Reworking a minibinder against a bacterial PAS domain

The target was a PAS domain S-box protein from an Ignavibacteriales bacterium.

Target sequence: MSHYLHDDVVITEKELLREIVNLKEKIFELEIDRRNQRKIVNQYKSLIPKITKPMFLTDVEGKIIDANKQFIDLLGYSIFDLKRMTIKSITPMNIHENETKILVEELVDLKNITSRWSEFFKINGEKVQVELEITASFDENNNFDGITRIIKNIL

Starting binder: SLKRLFVELFNKYSPKEAVKIILEEAKKSKNPEDLKQVIFVLYVLNQFYNSEEIKEDIDELEKLLKKIEEKS

Here is the predicted structure of the unmutated complex.
């Protein structure tokens, strides 16, 4: 899925459909081994809805490094433009000030996952209010290397 | 708890002051999961502040975390 979020080819929809078929077959096989595999099946089932939601990734400094088509369509920026931008540059200033308090309260009890309401600027200057799921990303050595944001709901 | 400390600090102090206190408490912890959580919070906060001081604090905590995990 390394290029799933950033591709100027229609490969993402075709690759997504293929992955869904593969996951359904995997789910069927794992349900045969019900006692030891139910956790794995639930993990696969939880990924399917998230694939269709707008999402983007930043590095640890907040630079946007990738975004899926749904996010690009929601805000109207090209992926090329987004990769020159930061989470700060698409977030209204009033959200910057409020986010520190809310973020601390929500993140401390959640291992690498939190949910909160925020706002983003679209390219046309309009704001969209969103509910975000924020999770940590890790490299192969288990070091923090970025933050994934998934838009769970839009107002 | 760590949650209660965070909430109290950000209600009572400026973000800069709260971060300093959180950093001092995190350095006393030998629990790698507590350190990872503090590091994550600081990364998310600093995406908006862009503070070199906070970045240096994060680097210090990451070095401490690696030290604790090296004894494997």
């Amino acid at each position: 899925m390394s290029h799933y979020l950033h591709d100027d080819v229609v490969i993402t929809e075709k690759e997504l459909l293929r992955e869904i078929v593969n996951l359904k077959e995997k789910i069927f096989e794992l349900e045969i081994d019900r006692r030891n595999q139910r956790k794995i099946v639930n993990q696969y089932k939880s990924l399917i809805p998230k694939i269709t939601k707008p999402m983007f990734l930043t590095d640890v400094e907040g630079k946007i490094i990738d975004a899926n088509k749904q996010f690009i369509d929601l805000l109207g920026y090209s992926i090329f433009d987004l990769k020159r931008m930061t989470i700060k540059s698409i977030t209204p200033m009033n959200i910057h000030e409020n986010e520190t308090k809310i973020l601390v309260e929500e993140l401390v009890d959640l291992k690498n996952i939190t949910s909160r309401w925020s706002e983003f600027f679209k390219i046309n200057g309009e704001k969209v209010q969103v509910e975000l799921e924020i999770t940590a990303s890790f490299d192969e050595n288990n070091n923090f290397d970025g933050i994934t944001r998934i838009i769970k709901n839009i107002l | 708890s760590l949650k209660r400390l965070f909430v109290e600090l950000f209600n009572k102090y400026s973000p800069k002051e709260a971060v300093k206190i959180i950093l001092e408490e995190a350095k006393k912890s030998k629990n790698p999961e507590d350190l990872k959580q503090v590091i994550f919070v600081l990364y998310v906060l600093n995406q908006f502040y862009n503070s070199e001081e906070i970045k240096e604090d994060i680097d210090e905590l990451e070095k401490l975390l690696k030290k604790i995990e090296e004894k494997s």

Nothing here was measured: every structure and every effect on binding came from a prediction model.

The first round made four replacements in the binder: K to D at position 3, N to H at 11, E to S at 33 and F to Y at 40. K3 had rested on the target's V108, N11 had grazed E105, E33 had no regular partner, and F40 had nestled among residues including L107, A136 and F144. With all four applied, predicted binding fell sharply. The model could not place the variant reliably, and no single replacement could be blamed.

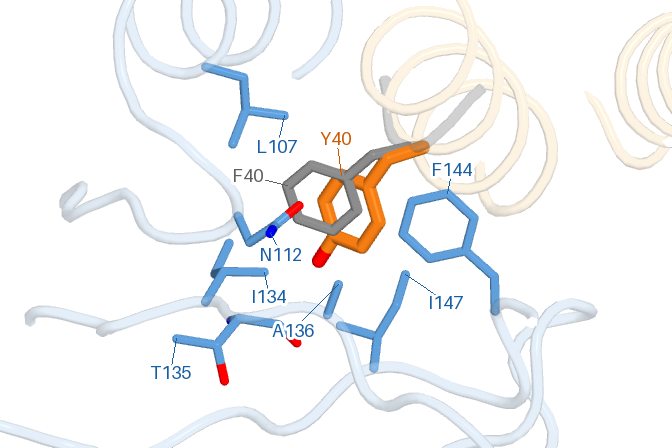
F40Y overlaid on the earlier pose near L107, A136 and F144, with the old side chain gray, the new one orange and target residues blue. Each close-up shows one of several predicted models, with close polar atoms joined by dashes; the text follows the consensus of the predictions, so the two can differ.

Next came F to Q at position 48, in the binder's third helix. F48 had lain against the target's I87, K88, T91, H96 and E99. Relative to the baseline, computed binding deteriorated. No dependable pose emerged, perhaps because polar glutamine could not replace the ring's broad packing surface.

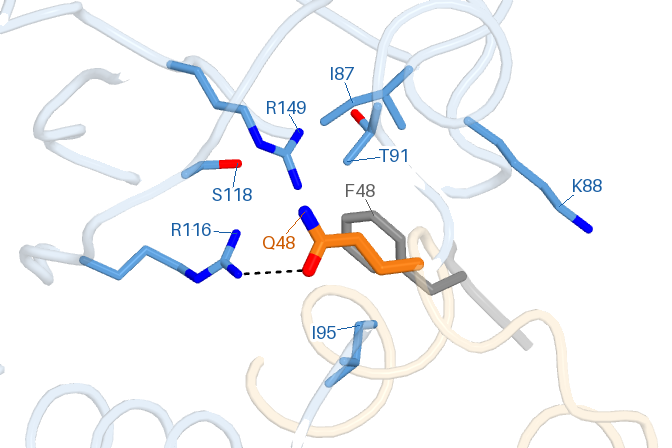
F48Q with the target's I87, K88 and T91.

Round three tried K to A at position 36, where the lysine had only brushed the target's F144. In the model, this left the binder much worse at binding. Its placement became uncertain, and so faint a contact did not explain the loss.

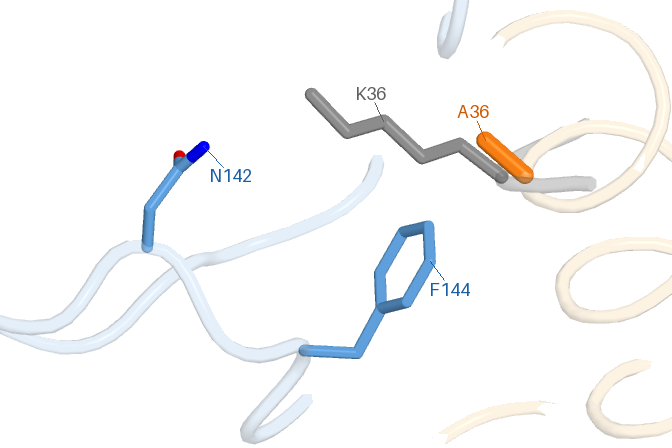
K36A overlaid on the earlier pose, beside the target's N142 and F144.

Round four replaced F with Y at position 10, in the first helix, where the ring had leaned on the target's T100 and V104. Predicted binding went up, and Y10 joined the baseline. The tyrosine merely grazed K101, while the binder's V41 reached I113 and its Q47 reached E61. The benefit may therefore have been indirect.

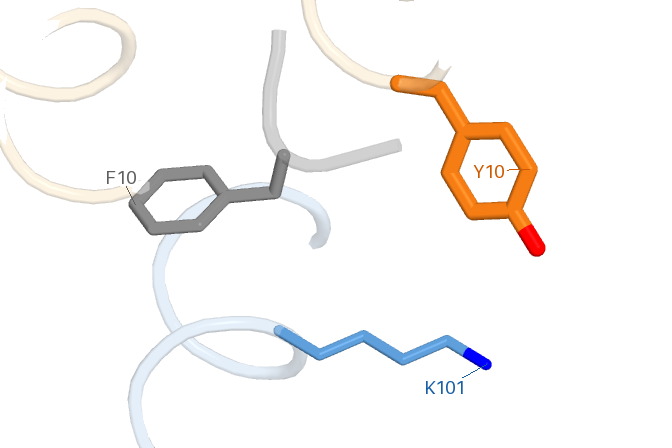
F10Y near the target's K101, with the old binder overlaid on the new pose.

Round five paired V to Q at position 44 with F to W at 48. V44 had touched the target's I147, and F48 still occupied its site by I87 and H96. Against the baseline, modelled binding deteriorated badly, with no trustworthy pose. A polar group on a greasy surface or an oversized ring could each have been responsible.

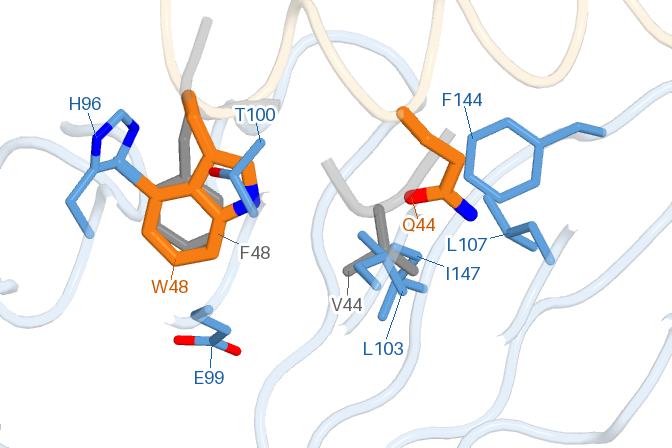
V44Q and F48W with the target's H96, E99, L103 and I147.

I to Y at position 22 altered a second-helix residue with no lasting target contact. The model rated the binder no better or worse, and the baseline stayed. Y22 found no partner either, which probably explained the indifference, although the binder's Q47 lost touch with E61.

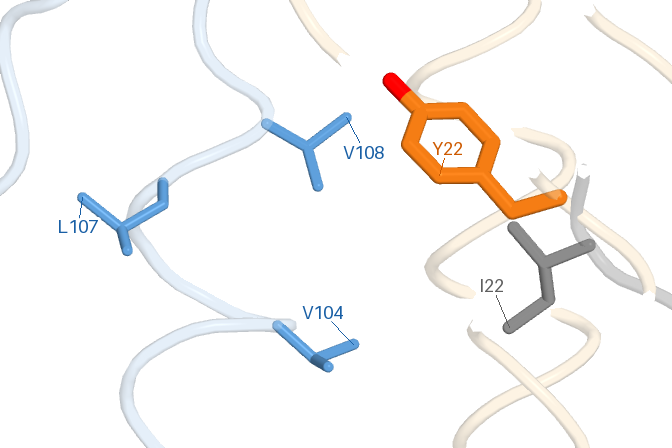
I22Y with the target's V104, L107 and V108.

Round seven combined Q to K at position 37 with N to H at 46. Q37 had skimmed the target's K111, N112 and I113, while N46 had no consistent contact. With both applied, predicted binding rose, and both were kept. K37 lay against L107 and I113, H46 hydrogen-bonded to E61, and the binder's Y43 traded V60 for A136 and F138. Either replacement might have helped by engaging an underused position.

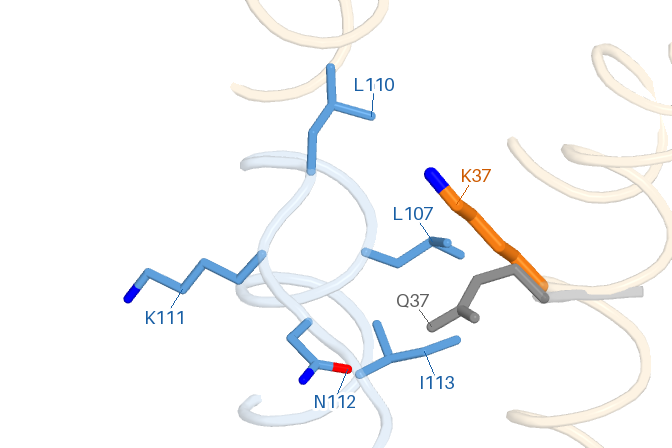
Q37K with the target's L107, K111, N112 and I113.

Round eight tried K to V at position 3, whose lysine was by then only lightly touching the target's V108 and D109. Computed binding improved on the baseline, and V3 was carried forward. Valine settled against both residues and the pose shifted, with the binder's K36 gaining a hydrogen bond to the backbone of N141. A compact hydrophobic group plausibly suited V108 better than a long, charged one.

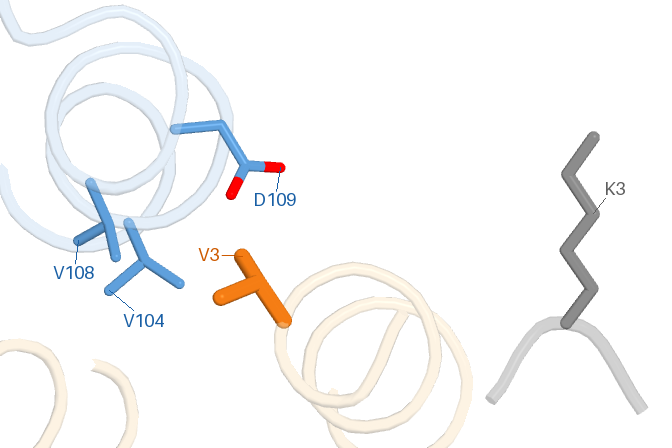
K3V with the target's V104, V108 and D109, the old binder overlaid on the new pose.

Then came V to Y at position 3 and F to Y at 6. V3 had been sitting on the target's V108 and D109, and F6 on V104. In the model, the pair left the binder worse at binding. Both tyrosines kept the same partners, so the contacts offered no clear reason.

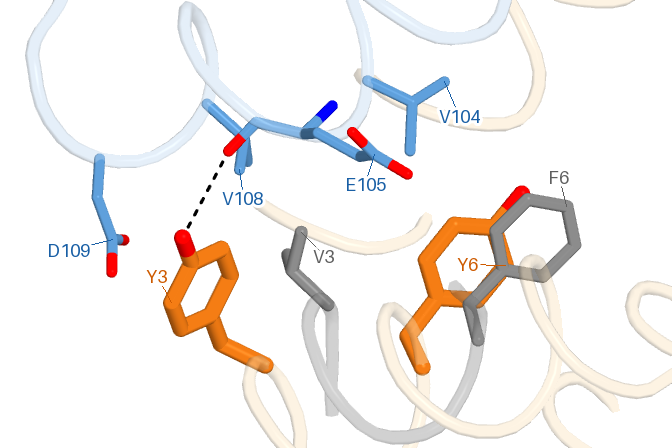
V3Y and F6Y with the target's V104, E105, V108 and D109.

Round ten made K to R at position 37 and F to Y at 40. In the shifted pose, K37 had formed a salt bridge with the target's D109, and F40 had covered L107, V108, A136, F138 and F144. Predicted binding went down. R37 lost the bridge and only grazed V108. Y40 hydrogen-bonded to the backbone of L103 but gave up V108 and A136. Either loss could have outweighed the new bond.

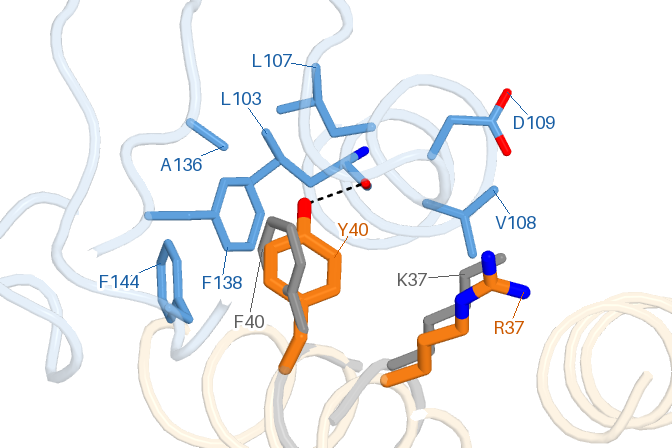
K37R and F40Y with the target's L103, L107, D109 and F144.

Round eleven tested F to M at position 48, where the ring had spanned the target's I87, K88, T91, H96, E99 and T100. Modelled binding weakened relative to the baseline. M48 kept a backbone hydrogen bond to K88 but left I87, lying against M93, H96, E97 and T100. Being hydrophobic was apparently not enough, and the ring's flat shape may have mattered.

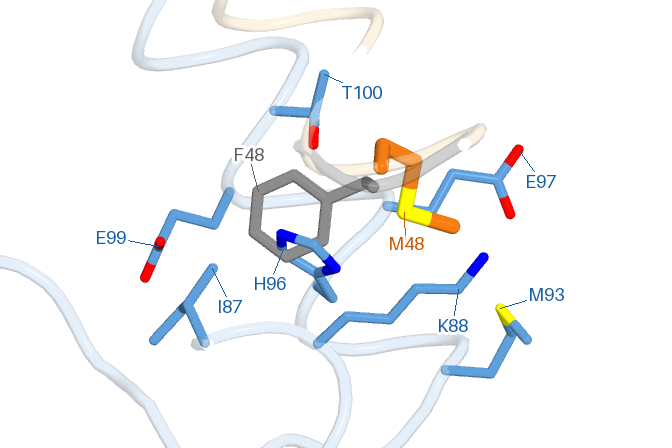
F48M with the target's I87, K88, M93 and H96.

Round twelve changed the third helix: Y to W at position 43, L to N at 45, Q to M at 47 and Y to Q at 49. Y43 had touched the target's V60 and F144, L45 and Y49 had rested on T100, and Q47 had hydrogen-bonded to the backbone of V60. The model judged this binder weaker. W43 and M47 gained neighbours, but the V60 bond vanished, N45 scarcely reached T100, and Q49 left it, making a backbone hydrogen bond to K88. The extra packing seemingly did not cover those losses.

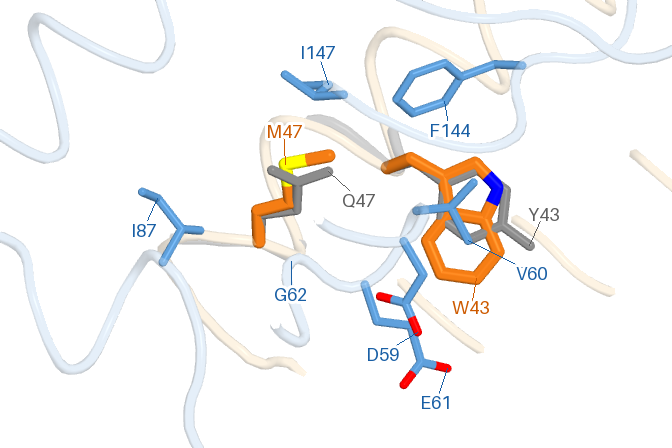
Y43W and Q47M with the target's V60, E61, G62 and F144.

Round thirteen brought F to L at position 6 and F to A at 48, whose rings had lain on the target's V104 and around I87 and H96, respectively. Predicted binding dropped steeply. L6 made no sustained contact, and A48 retained only T100 and the backbone bond to K88. Both were probably too small, though their effects could not be separated.

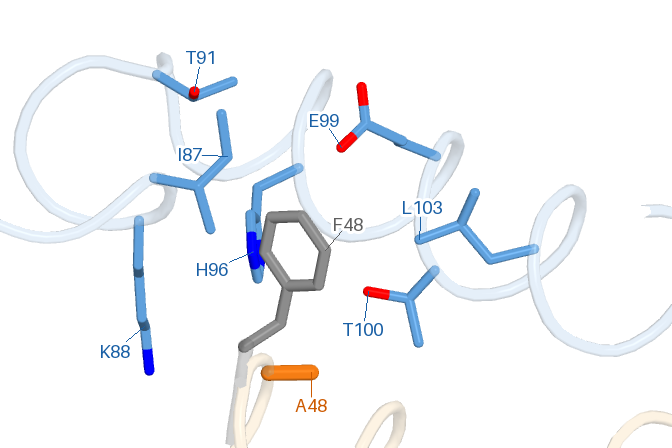
F48A with the target's I87, K88, H96 and T100.

Round fourteen made I to V at position 21, V to M at 41, V to I at 44 and K to R at 55. I21 had no stable target contact. V41 had touched the target's V104 and V108, V44 had touched T100, L103 and V104, and K55 had formed a salt bridge with E61. Computed binding improved, and all four entered the baseline. V21 stayed uninvolved, R55 only brushed E61, and M41 and I44 kept their predecessors' partners. Their extra bulk may have filled the interface more snugly, but neither was tested alone.

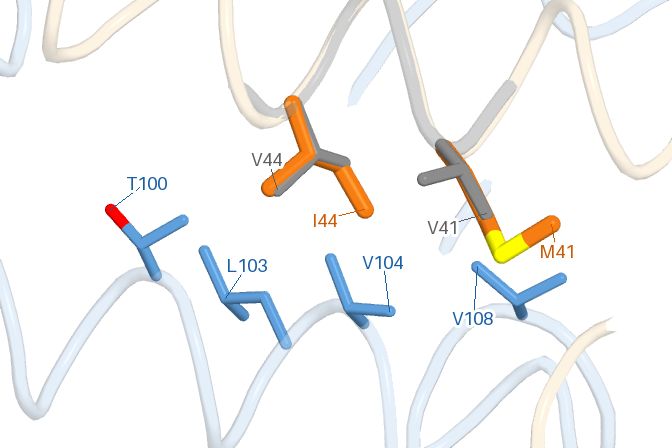
V41M and V44I with the target's T100, L103, V104 and V108.

Round fifteen tried V to R at position 3, V to K at 7, E to Y at 33 and F to Y at 40. V3 had touched the target's V108 and D109, V7 had touched E105, E33 had hydrogen-bonded to N142, and F40 had filled its hydrophobic patch. In the model, the binder came out far weaker. R3 formed a salt bridge with D109, but K7 and Y33 had no partners, and Y40 lost L107 and F138. One new charge pair apparently could not offset so much lost contact.

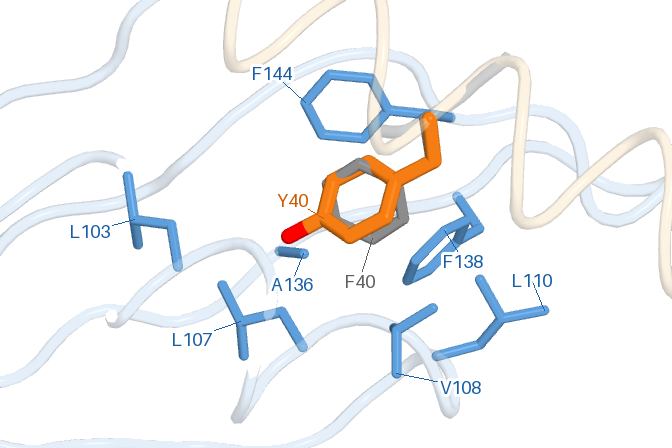
F40Y with the target's L107, V108, A136, F138 and F144.

M to A at position 41 shortened a side chain that had lain across the target's V104 and V108. Predicted binding fell a long way. A41 no longer held the target, and other contacts went too, including the hydrogen bond from the binder's N11 to K101. This suggested that bulk here supported the surrounding interface.

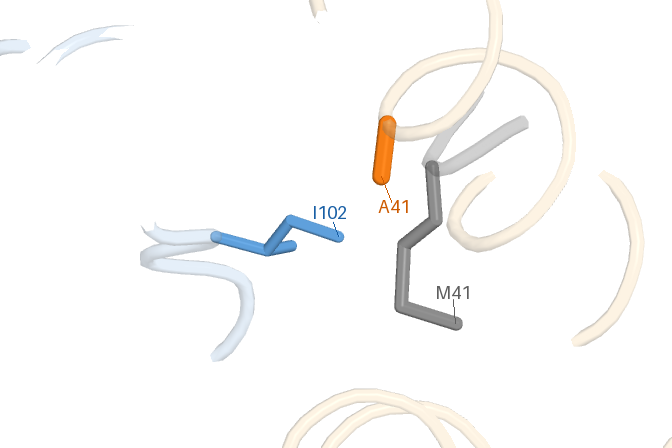
M41A with the target's I102, the old binder overlaid on the new pose.

Round seventeen tested F to Y at position 48, where the ring had met the target's I87, H96, E99, T100 and L103. Against the baseline, modelled binding declined. Y48 kept most of these but lost L103, and the binder's Q47 stopped packing against V60. The added hydroxyl may have nudged the ring out of a close fit.

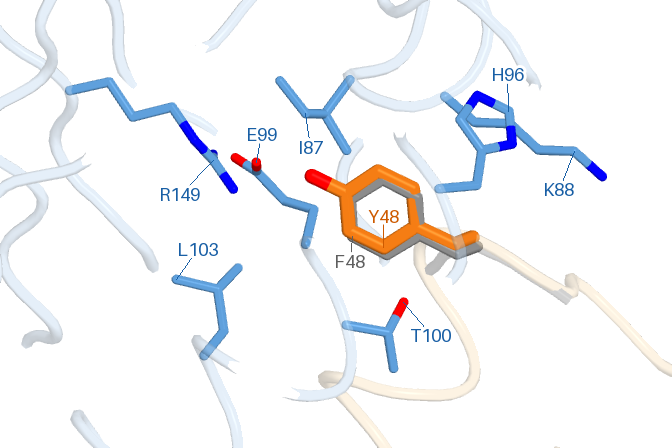
F48Y with the target's I87, H96, T100 and L103.

The best design was the baseline from round fourteen, carrying K3V, F10Y, I21V, Q37K, V41M, V44I, N46H and K55R. It was predicted to bind far better than the starting binder, with a confidently modelled interface.

Final binder: SLVRLFVELYNKYSPKEAVKVILEEAKKSKNPEDLKKVIFMLYILHQFYNSEEIREDIDELEKLLKKIEEKS

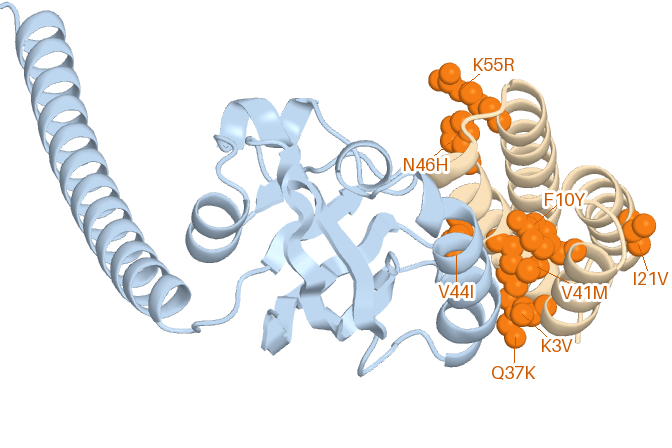
The final complex, with the target pale blue, the binder pale orange and side chains that differ from the start as orange spheres.

The predictions favored hydrophobic cover along the target helix bearing T100, L103, V104, L107 and V108, supplied mainly by the binder's third helix. Phenylalanine at binder position 48 outperformed every alternative tried. F40 spanned that helix and the target's A136, F138 and F144, while methionine at 41 and isoleucine at 44 belonged to the best combination. On the binder's first helix, the model preferred valine to lysine at 3 and tyrosine to phenylalanine at 10, with F6 resting on the target's V104.

Polar binder residues completed the predicted interface: K37 paired with D109, N11 bonded to K101, E33 to N142, and K36 and Q47 to the backbones of N141 and V60. The predictions argued against alanine at 36 or 41 and against replacing F48, even with tyrosine. Tyrosine at 40 also looked unpromising, although it was only ever tried alongside other replacements.